# Side-chain chemistry in a minibinder for gamma-glutamylcyclotransferase

A surface built largely from β-strands and loops poses a mixed chemical problem. It displays backbone groups, charges and hydrophobic side chains close together, and a binder must cover the greasy parts while replacing the hydrogen bonds that polar groups lose when water leaves. Here that surface belongs to a gamma-glutamylcyclotransferase from Gemmatimonadota, and the binder has 79 residues. All structures and outcomes described here are model predictions, and none comes from an experiment.

Target sequence: MKSMLEPGLLYFAYGCNMDRELLAGVLDRDPGPGQAARLDDWRLAFNKGGEGGAGWRIVANLMEAQGCVVYGVVYRLPADRLKRLDEFEGVPHHYRRTTVWVEPLRRRAAQAALAYLAQSGHLVTEGEPHPEYLGHLLRGGAAHGCPAAYLDWLRDLARGDARECFRPID

Starting binder: SEEPIILTEEQKVRSIALLKELIQRLEDTGREALTFEELKAAFEEKGLPFNLKVSDAAAQGLPFDAASLRGQIRKIEAQ

Modelled complex:
Amino acid sequence: MKSMLEPGLLYFAYGCNMDRELLAGVLDRDPGPGQAARLDDWRLAFNKGGEGGAGWRIVANLMEAQGCVVYGVVYRLPADRLKRLDEFEGVPHHYRRTTVWVEPLRRRAAQAALAYLAQSGHLVTEGEPHPEYLGHLLRGGAAHGCPAAYLDWLRDLARGDARECFRPID
Amino acid sequence: SEEPIILTEEQKVRSIALLKELIQRLEDTGREALTFEELKAAFEEKGLPFNLKVSDAAAQGLPFDAASLRGQIRKIEAQ
């Protein structure tokens, strides 16, 4: 018998899906409130080639990087919405599913969450994302309470003016 | 409450060793990832705590590649 209160799957958004309104369009359903979360020992990189045509030729990806931190938004999603995520992410050709260990900022417990990683065939030289694309990360991050220092660093990273590794103060 | 399981030092050592073995197994077999059920079964077979709570329907799509397993090791080490 199926539980009526099944908790669903945690999804860690580190790119444009940090923006709840954008993600609602992707899922054809409001995902509900997300929570700001951190992912240790990874770095954000603008090195995934986009689909083109929309001006989003460079989009976000994650790279393993010991000592670095990525901030994003974790959402709890029903399993029947994952196919729409896969379609948006162009699975399996553009991105692939992986599992990462994230810590919601309001709770200090690491939790397994679905994330999407760029397929190696779509990695490009790191570059500047479109301002509209970056805007989704910044608005989504601010709305969910990602650290202001991280969002400032994202702006600098996008312009090529920051070191690749974000490390929280102290 | 879904509080994380606090491992004894012996459990930490054994869990890390198992995870390193699983990473090596992925490399040796050429497989990209373990399924959730394979990871869970490996821990249960060793009598080690496995504290990963997902819905049954969602668990089927949750792959654990080498990077996932390395992340798990680091979380145990930080505990």
């Amino acid at each position: 018998m199926k539980s009526m209160l099944e908790p669903g799957l945690l999804y860690f958004a580190y790119g444009c899906n940090m923006d709840r309104e954008l993600l609602a369009g992707v899922l054809d359903r409001d995902p509900g409130p997300g929570q700001a979360a951190r992912l240790d020992d990874w770095r954000l990189a603008f090195n995934k080639g986009g689909e083109g045509g929309a001006g989003w030729r460079i989009v976000a990806n994650l790279m393993e990087a010991q000592g670095c931190v990525v901030y994003g938004v974790v959402y709890r999603l029903p399993a029947d919405r994952l196919k729409r995520l896969d379609e948006f992410e162009g699975v399996p050709h553009h991105y692939r599913r992986t599992t990462v260990w994230v810590e919601p900022l309001r709770r200090r417990a690491a939790q397994a969450a679905l994330a999407y990683l760029a397929q190696s065939g779509h990695l490009v030289t790191e570059g500047e994302p479109h301002p509209e694309y970056l805007g989704h990360l910044l608005r989504g991050g601010a709305a969910h309470g990602c650290p202001a220092a991280y969002l400032d660093w994202l702006r600098d990273l996008a312009r090529g003016d920051a070191r690749e590794c974000f490390r929280p103060i102290d | 409450s879904e509080e994380p399981i606090i491992l004894t030092e012996e459990q930490k050592v054994r869990s890390i060793a198992l995870l390193k073995e699983l990473i090596q197994r992925l490399e040796d077999t050429g497989r990209e990832a373990l399924t959730f059920e394979e990871l869970k079964a490996a821990f249960e077979e060793k009598g080690l705590p496995f504290n990963l709570k997902v819905s049954d329907a969602a668990a089927q799509g949750l792959p654990f590649d080498a990077a996932s397993l390395r992340g798990q090791i680091r979380k145990i080490e930080a505990q």

Each variant makes one substitution in the binder and is compared with the best design so far, initially the starting sequence.

## S68F

Ser68, in the binder's fourth helix, hydrogen-bonds to the target's Thr98 and the backbone of Thr99, while its own backbone bonds to Trp101. With phenylalanine here, the design is predicted to bind worse. The ring touches Thr99 and Trp101, but those hydrogen bonds vanish, the binder shifts, and its Pro63 loses a backbone bond to Thr99. A bulky group without a hydroxyl probably fits poorly so near the strand.

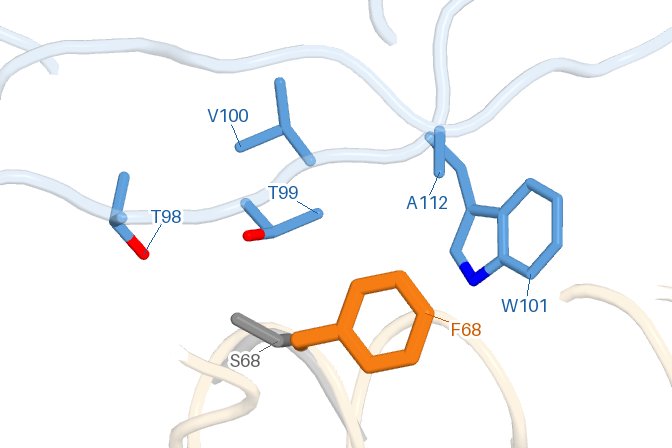
S68F near the target's Thr98, Thr99 and Trp101, with the old side chain gray, the new one orange and target residues blue. In every panel, a dashed line is a polar contact in that particular model; a bond that most other predictions lack is treated as absent in the text.

## G61H

Gly61, in a binder loop, offers only a backbone hydrogen bond to the target's Arg97. Histidine comes out ahead in the prediction and is carried forward. It keeps that bond and reaches the target's helical residues Ala79 and Leu82, although the binder's Leu62 loses touch with Thr99. The ring probably helps by covering hydrophobic surface that glycine cannot reach.

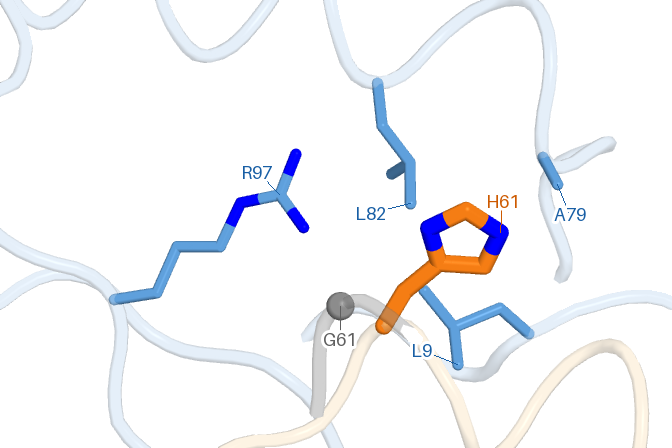
G61H with the target's Leu9, Ala79, Leu82 and Arg97.

## Q72Y

Gln72, in the binder's fourth helix, rests against the target's Trp101. Replacing it with tyrosine leaves predicted affinity about level, so glutamine stays. Tyrosine meets the same tryptophan and finds no further partner. Aromatic rings can pair favorably, but this pairing seems to offer no more than glutamine does.

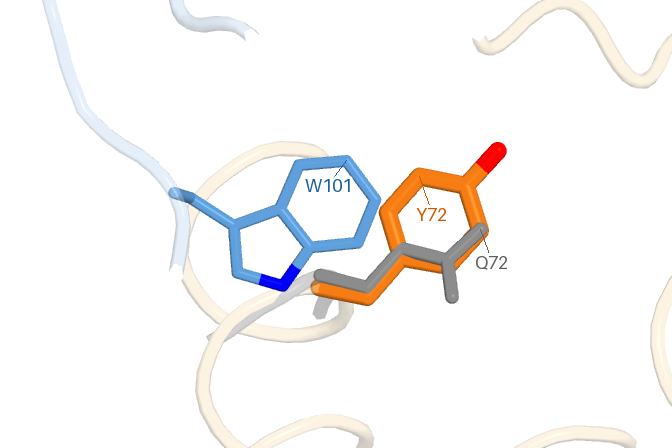
Q72Y beside the target's Trp101.

## Q72F

Phenylalanine, which lacks tyrosine's hydroxyl, now replaces the binder's Gln72 beside the target's Trp101. The prediction hardly moves, and the variant is set aside. The ring keeps the tryptophan contact, while the binder's Lys75 loses its salt bridge to Asp40. Position 72 appears not to need a polar group.

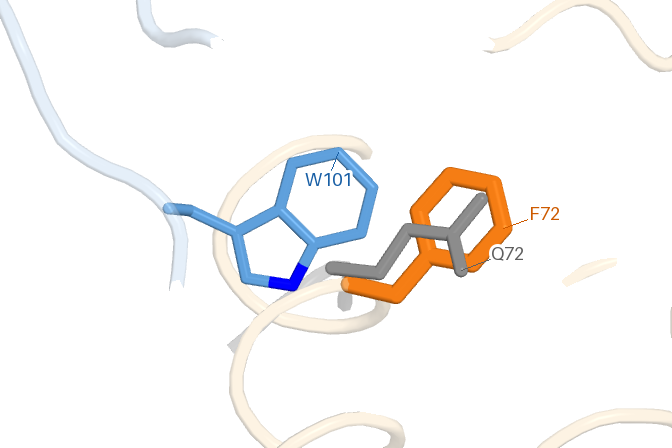
Q72F and the target's Trp101.

## R70K

The binder's Arg70, on the same helix, forms a salt bridge with the target's Glu64. Lysine is predicted to be harmless, though with no gain to keep. It makes the same bridge, suggesting that either long, positive side chain can serve this carboxylate.

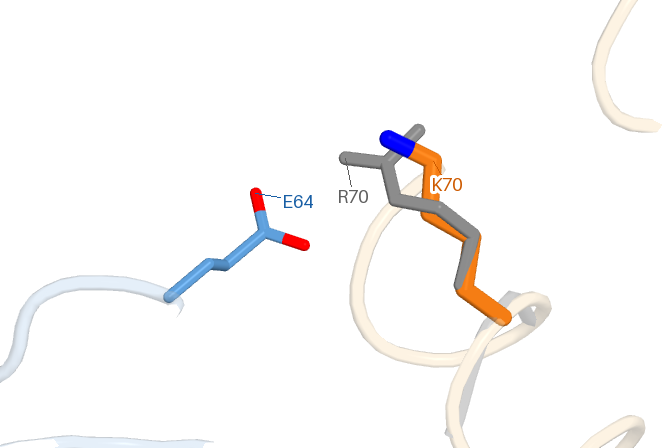
R70K opposite the target's Glu64.

## D65L

Asp65, in the loop before the binder's fourth helix, forms a salt bridge with the target's Arg96 and a hydrogen bond with Thr98. Leucine brings a large predicted loss and is discarded. The model cannot place this variant reliably, so its contacts are unknown. Leucine resembles aspartate in branching but can make neither polar interaction, which is the likely cost.

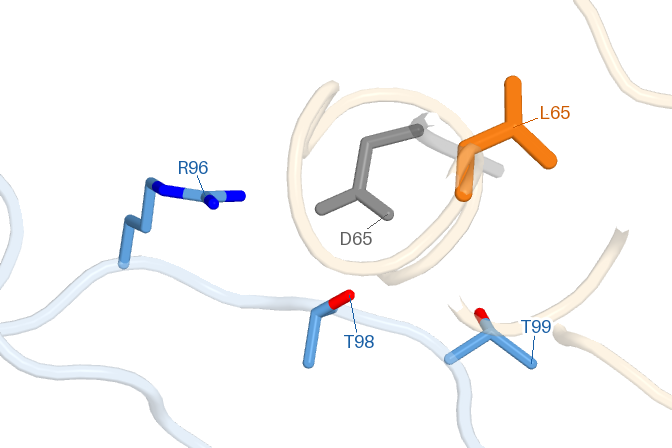
D65L laid onto the earlier design's pose, with the target's Arg96, Thr98 and Thr99.

## S68T

Threonine adds a methyl group to the binder's Ser68, which bonds to the target's Thr98, Thr99 and Trp101. The variant comes out about even in the prediction, and serine remains. Threonine keeps the bonds to Thr99 and Trp101 but loses the one to Thr98, and the binder's Pro63 and Phe64 give up some contact with Thr99. A small side chain with a hydroxyl probably preserves enough of the fit, where phenylalanine does not.

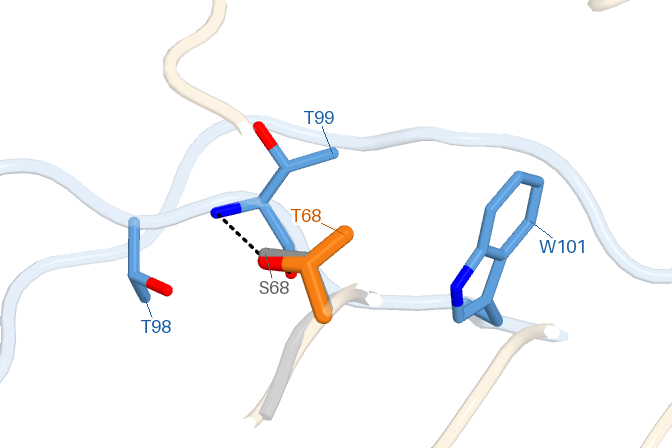
S68T against the target's Thr98, Thr99 and Trp101.

## Q72M

Flexible, nonpolar methionine takes the place of the binder's Gln72 against the target's Trp101. Predicted binding is essentially unchanged, and the substitution is not kept. Methionine also lies against the tryptophan. Since amide, aromatic and sulfur-containing side chains all fare alike, this contact seems to demand little specific chemistry.

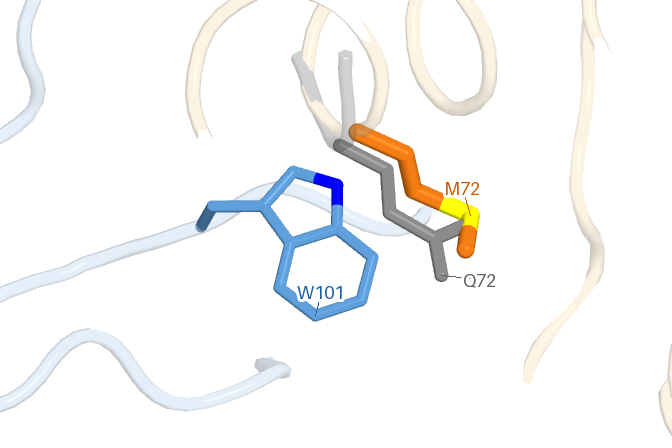
Q72M next to the target's Trp101.

## R74H

Arg74, in the binder's fourth helix, lies against the target's Asp41 and forms a salt bridge with it. Histidine gives neither a predicted gain nor a loss, so arginine is retained. The shorter, usually neutral side chain hydrogen-bonds to Asp41 instead. A polar partner may be enough here, even without a full charge.

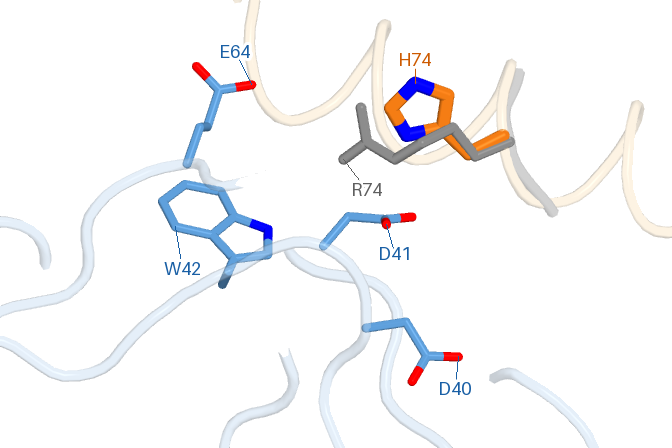
R74H with the target's Asp40, Asp41, Trp42 and Glu64.

## L52V

In the best design so far, the binder's loop residue Leu52 touches the target's Trp101. Shortening it to valine has no clear effect on predicted affinity, and leucine stays. Valine still reaches the tryptophan, so leucine's extra length appears dispensable.

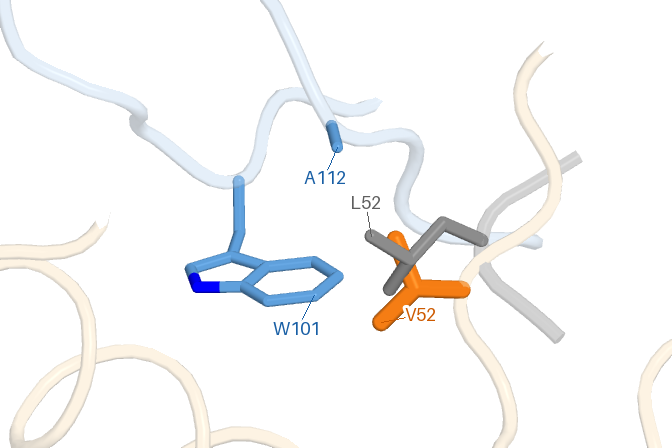
L52V near the target's Trp101 and Ala112.

## E32A

Glu32, in another binder loop, forms a salt bridge with the target's Arg96. Alanine is predicted to bind about as well and is not adopted. It makes no lasting contact with the target. The binder's Asp65 still pairs with Arg96, which may explain why this bridge can be spared. Acids that share a partner need not be equally valuable.

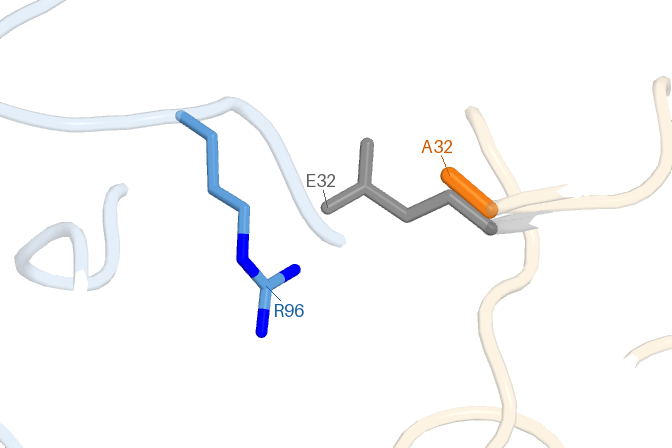
E32A and the target's Arg96.

## L62G

The binder's loop residue Leu62 nestles against the target's Leu9 and Leu114. With glycine, predicted affinity falls sharply, and the variant is dropped. Glycine only grazes Thr99 and Leu114, and the binder settles differently. Its Val54 picks up Gln111, but His61 loses Leu82 and the backbone bond to Arg97. Leucine probably both covers a hydrophobic patch and holds this loop in place.

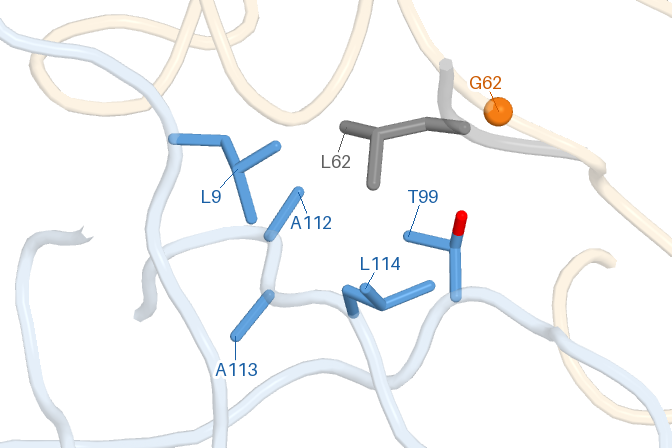
L62G with the target's Leu9, Thr99, Ala112 and Leu114.

## L52I

Isoleucine moves the branch point of the binder's Leu52, which touches the target's Trp101. The prediction is much as before, so leucine remains. The tryptophan contact persists, and the binder's His61 gains a hydrogen bond to Arg97 with no evident benefit. As with valine, the exact hydrophobic shape seems to matter little.

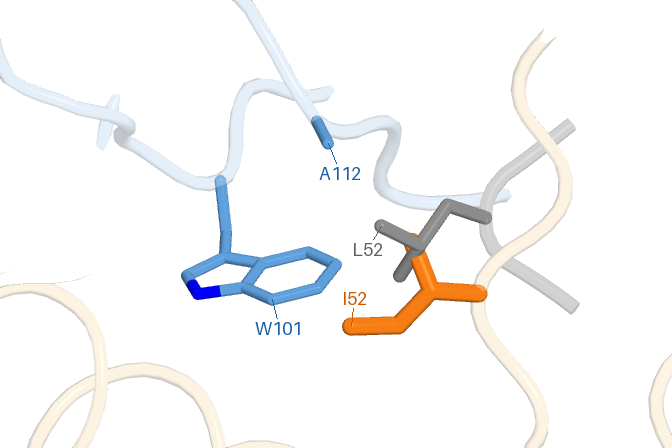
L52I beside the target's Trp101 and Ala112.

## D65Q

Glutamine replaces the binder's Asp65, the partner of the target's Arg96 and Thr98. This variant comes out behind in the prediction and is not kept. Glutamine hydrogen-bonds to both residues and to the backbone of Arg97, but the salt bridge is gone. The binder's His61 also trades its backbone bond to Arg97 for a side-chain one. Taken with the heavier predicted loss for leucine, this suggests that hydrogen bonds only partly replace a short, negatively charged side chain.

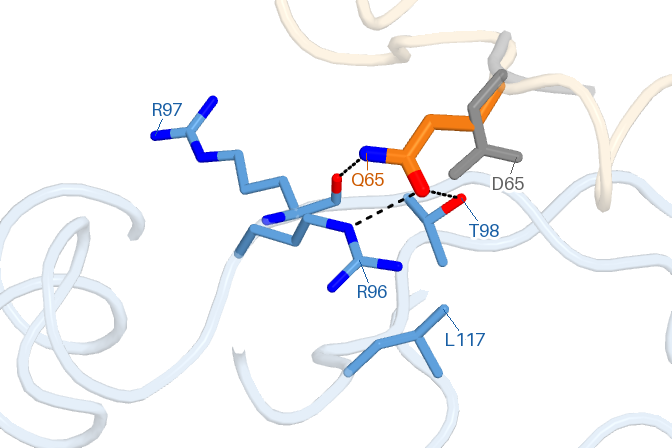
D65Q with the target's Arg96, Arg97 and Thr98.

## K53G

Lys53, in a binder loop, only brushes the target's Ala109 and Gln111. Predicted affinity rises with glycine, making this the best design so far. The backbone of Gly53 hydrogen-bonds to Gln111, and the binder's Leu52 forms a backbone-to-backbone bond with Ala112. The binder's Val54 reaches Leu10 and its Leu62 regains Thr99, while Ala58 leaves Leu9 and His61 loses its backbone bond to Arg97. Glycine's small size and flexibility probably let the loop settle along the target's strand.

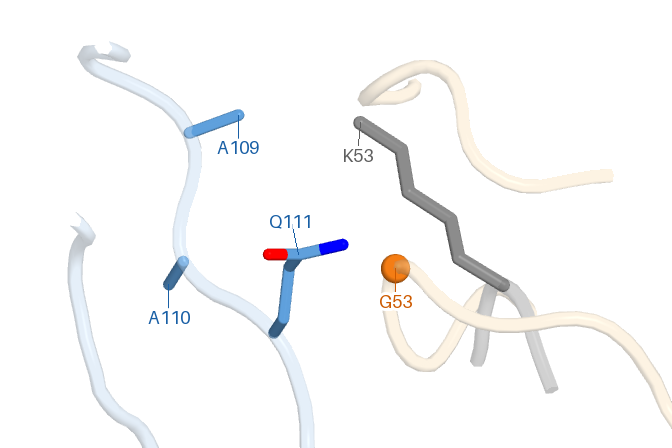
K53G near the target's Ala109, Ala110 and Gln111.

## A57P

Ala57, in the binder's third helix, has no persistent partner on the target. Proline is predicted to be neutral and is not carried forward. Its ring touches the target's Pro7. That contact may be too small to matter, or may be offset by the constraint proline places on a helix.

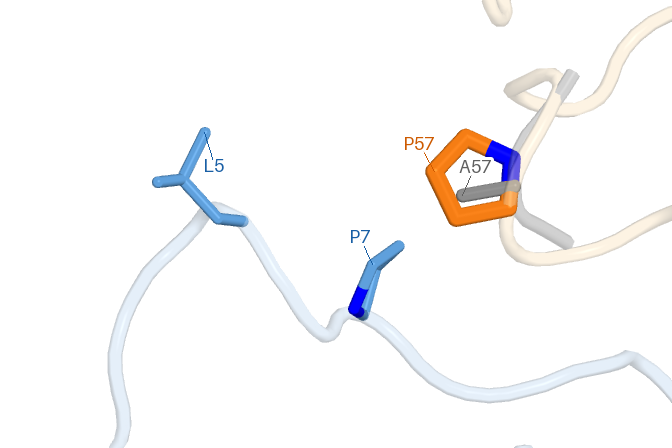
A57P with the target's Leu5 and Pro7.

## S68R

The binder's Ser68 now hydrogen-bonds to the target's Thr98 and the backbone of Thr99, and touches Trp101. Arginine here is predicted to be very harmful, and serine stays. No trustworthy arrangement of the complex emerges. Arginine can donate hydrogen bonds, so polarity alone seems insufficient. Like phenylalanine, it is probably too large for a space that accepts serine and threonine.

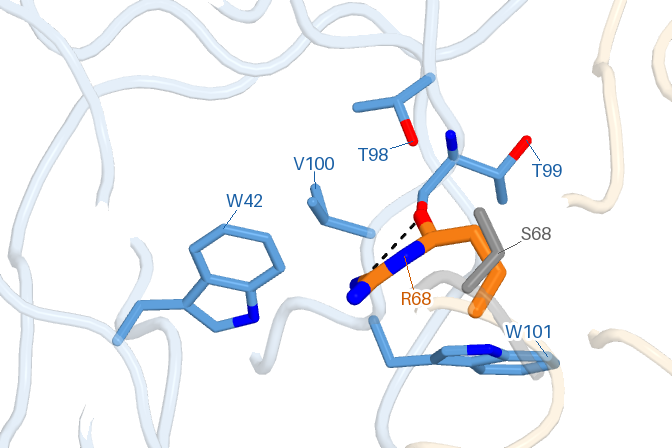
S68R with the target's Trp42, Thr98, Thr99 and Trp101.

## L52M

With Gly53 in place, the binder's Leu52 meets the target through its backbone bond to Ala112. Methionine leaves the design roughly tied in the prediction and is not adopted. It keeps the bond and adds contacts with Trp101 and Ala112. Meanwhile the binder's Val54 gains Gln111 and its His61 loses Leu82. These changes may cancel, or the side chain here may simply contribute little.

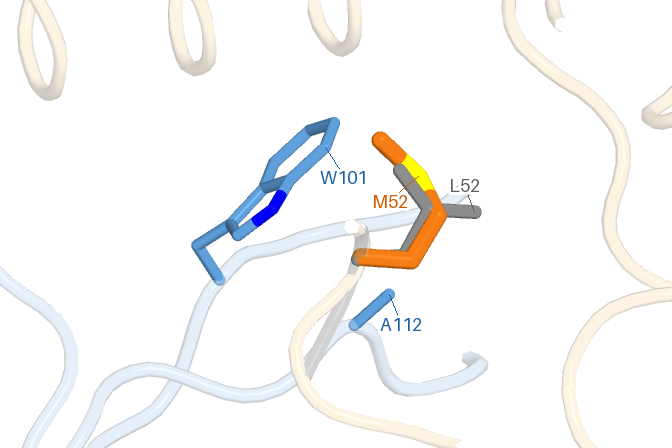
L52M against the target's Trp101 and Ala112.

## The best design overall

The final binder carries G61H and K53G. It is predicted to bind far better than the starting design, and its interface is modelled with confidence.

Final sequence: SEEPIILTEEQKVRSIALLKELIQRLEDTGREALTFEELKAAFEEKGLPFNLGVSDAAAQHLPFDAASLRGQIRKIEAQ

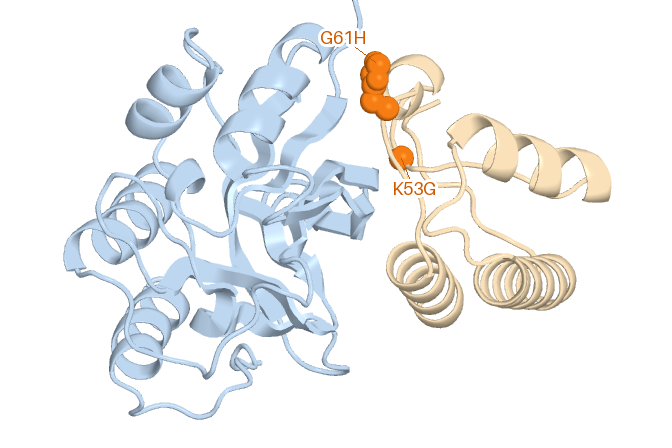
The final complex, with the target pale blue, the binder pale orange and the side chains that differ from the start as orange spheres.

## What this target wants from a binder

The predictions favor a close fit along the target's strand from Arg96 to Trp101. Binder position 65 is best served by aspartate, pairing with Arg96 and Thr98, and position 68 by a small hydroxyl side chain, serine or threonine. Between them, the binder's Pro63 bonds to the backbone of Thr99, though no variant tests it directly.

Beside this polar center, the predictions favor a hydrophobic side chain such as leucine at binder position 62, near the target's Leu114, and histidine at 61 to reach Ala79 and Leu82. Glycine is favored at 53, apparently because it lets the binder's backbone approach Gln111 and Ala112.

Other binder positions look more forgiving. Position 52 accepts several hydrophobic residues, 72 takes varied side chains against Trp101, and 70 and 74 tolerate other basic or polar partners for the target's acids. Alanine at 32 and proline at 57 make little predicted difference. The changes to avoid, according to the predictions, are bulk at 68, loss of the negative charge at 65 and removal of the side chain at 62.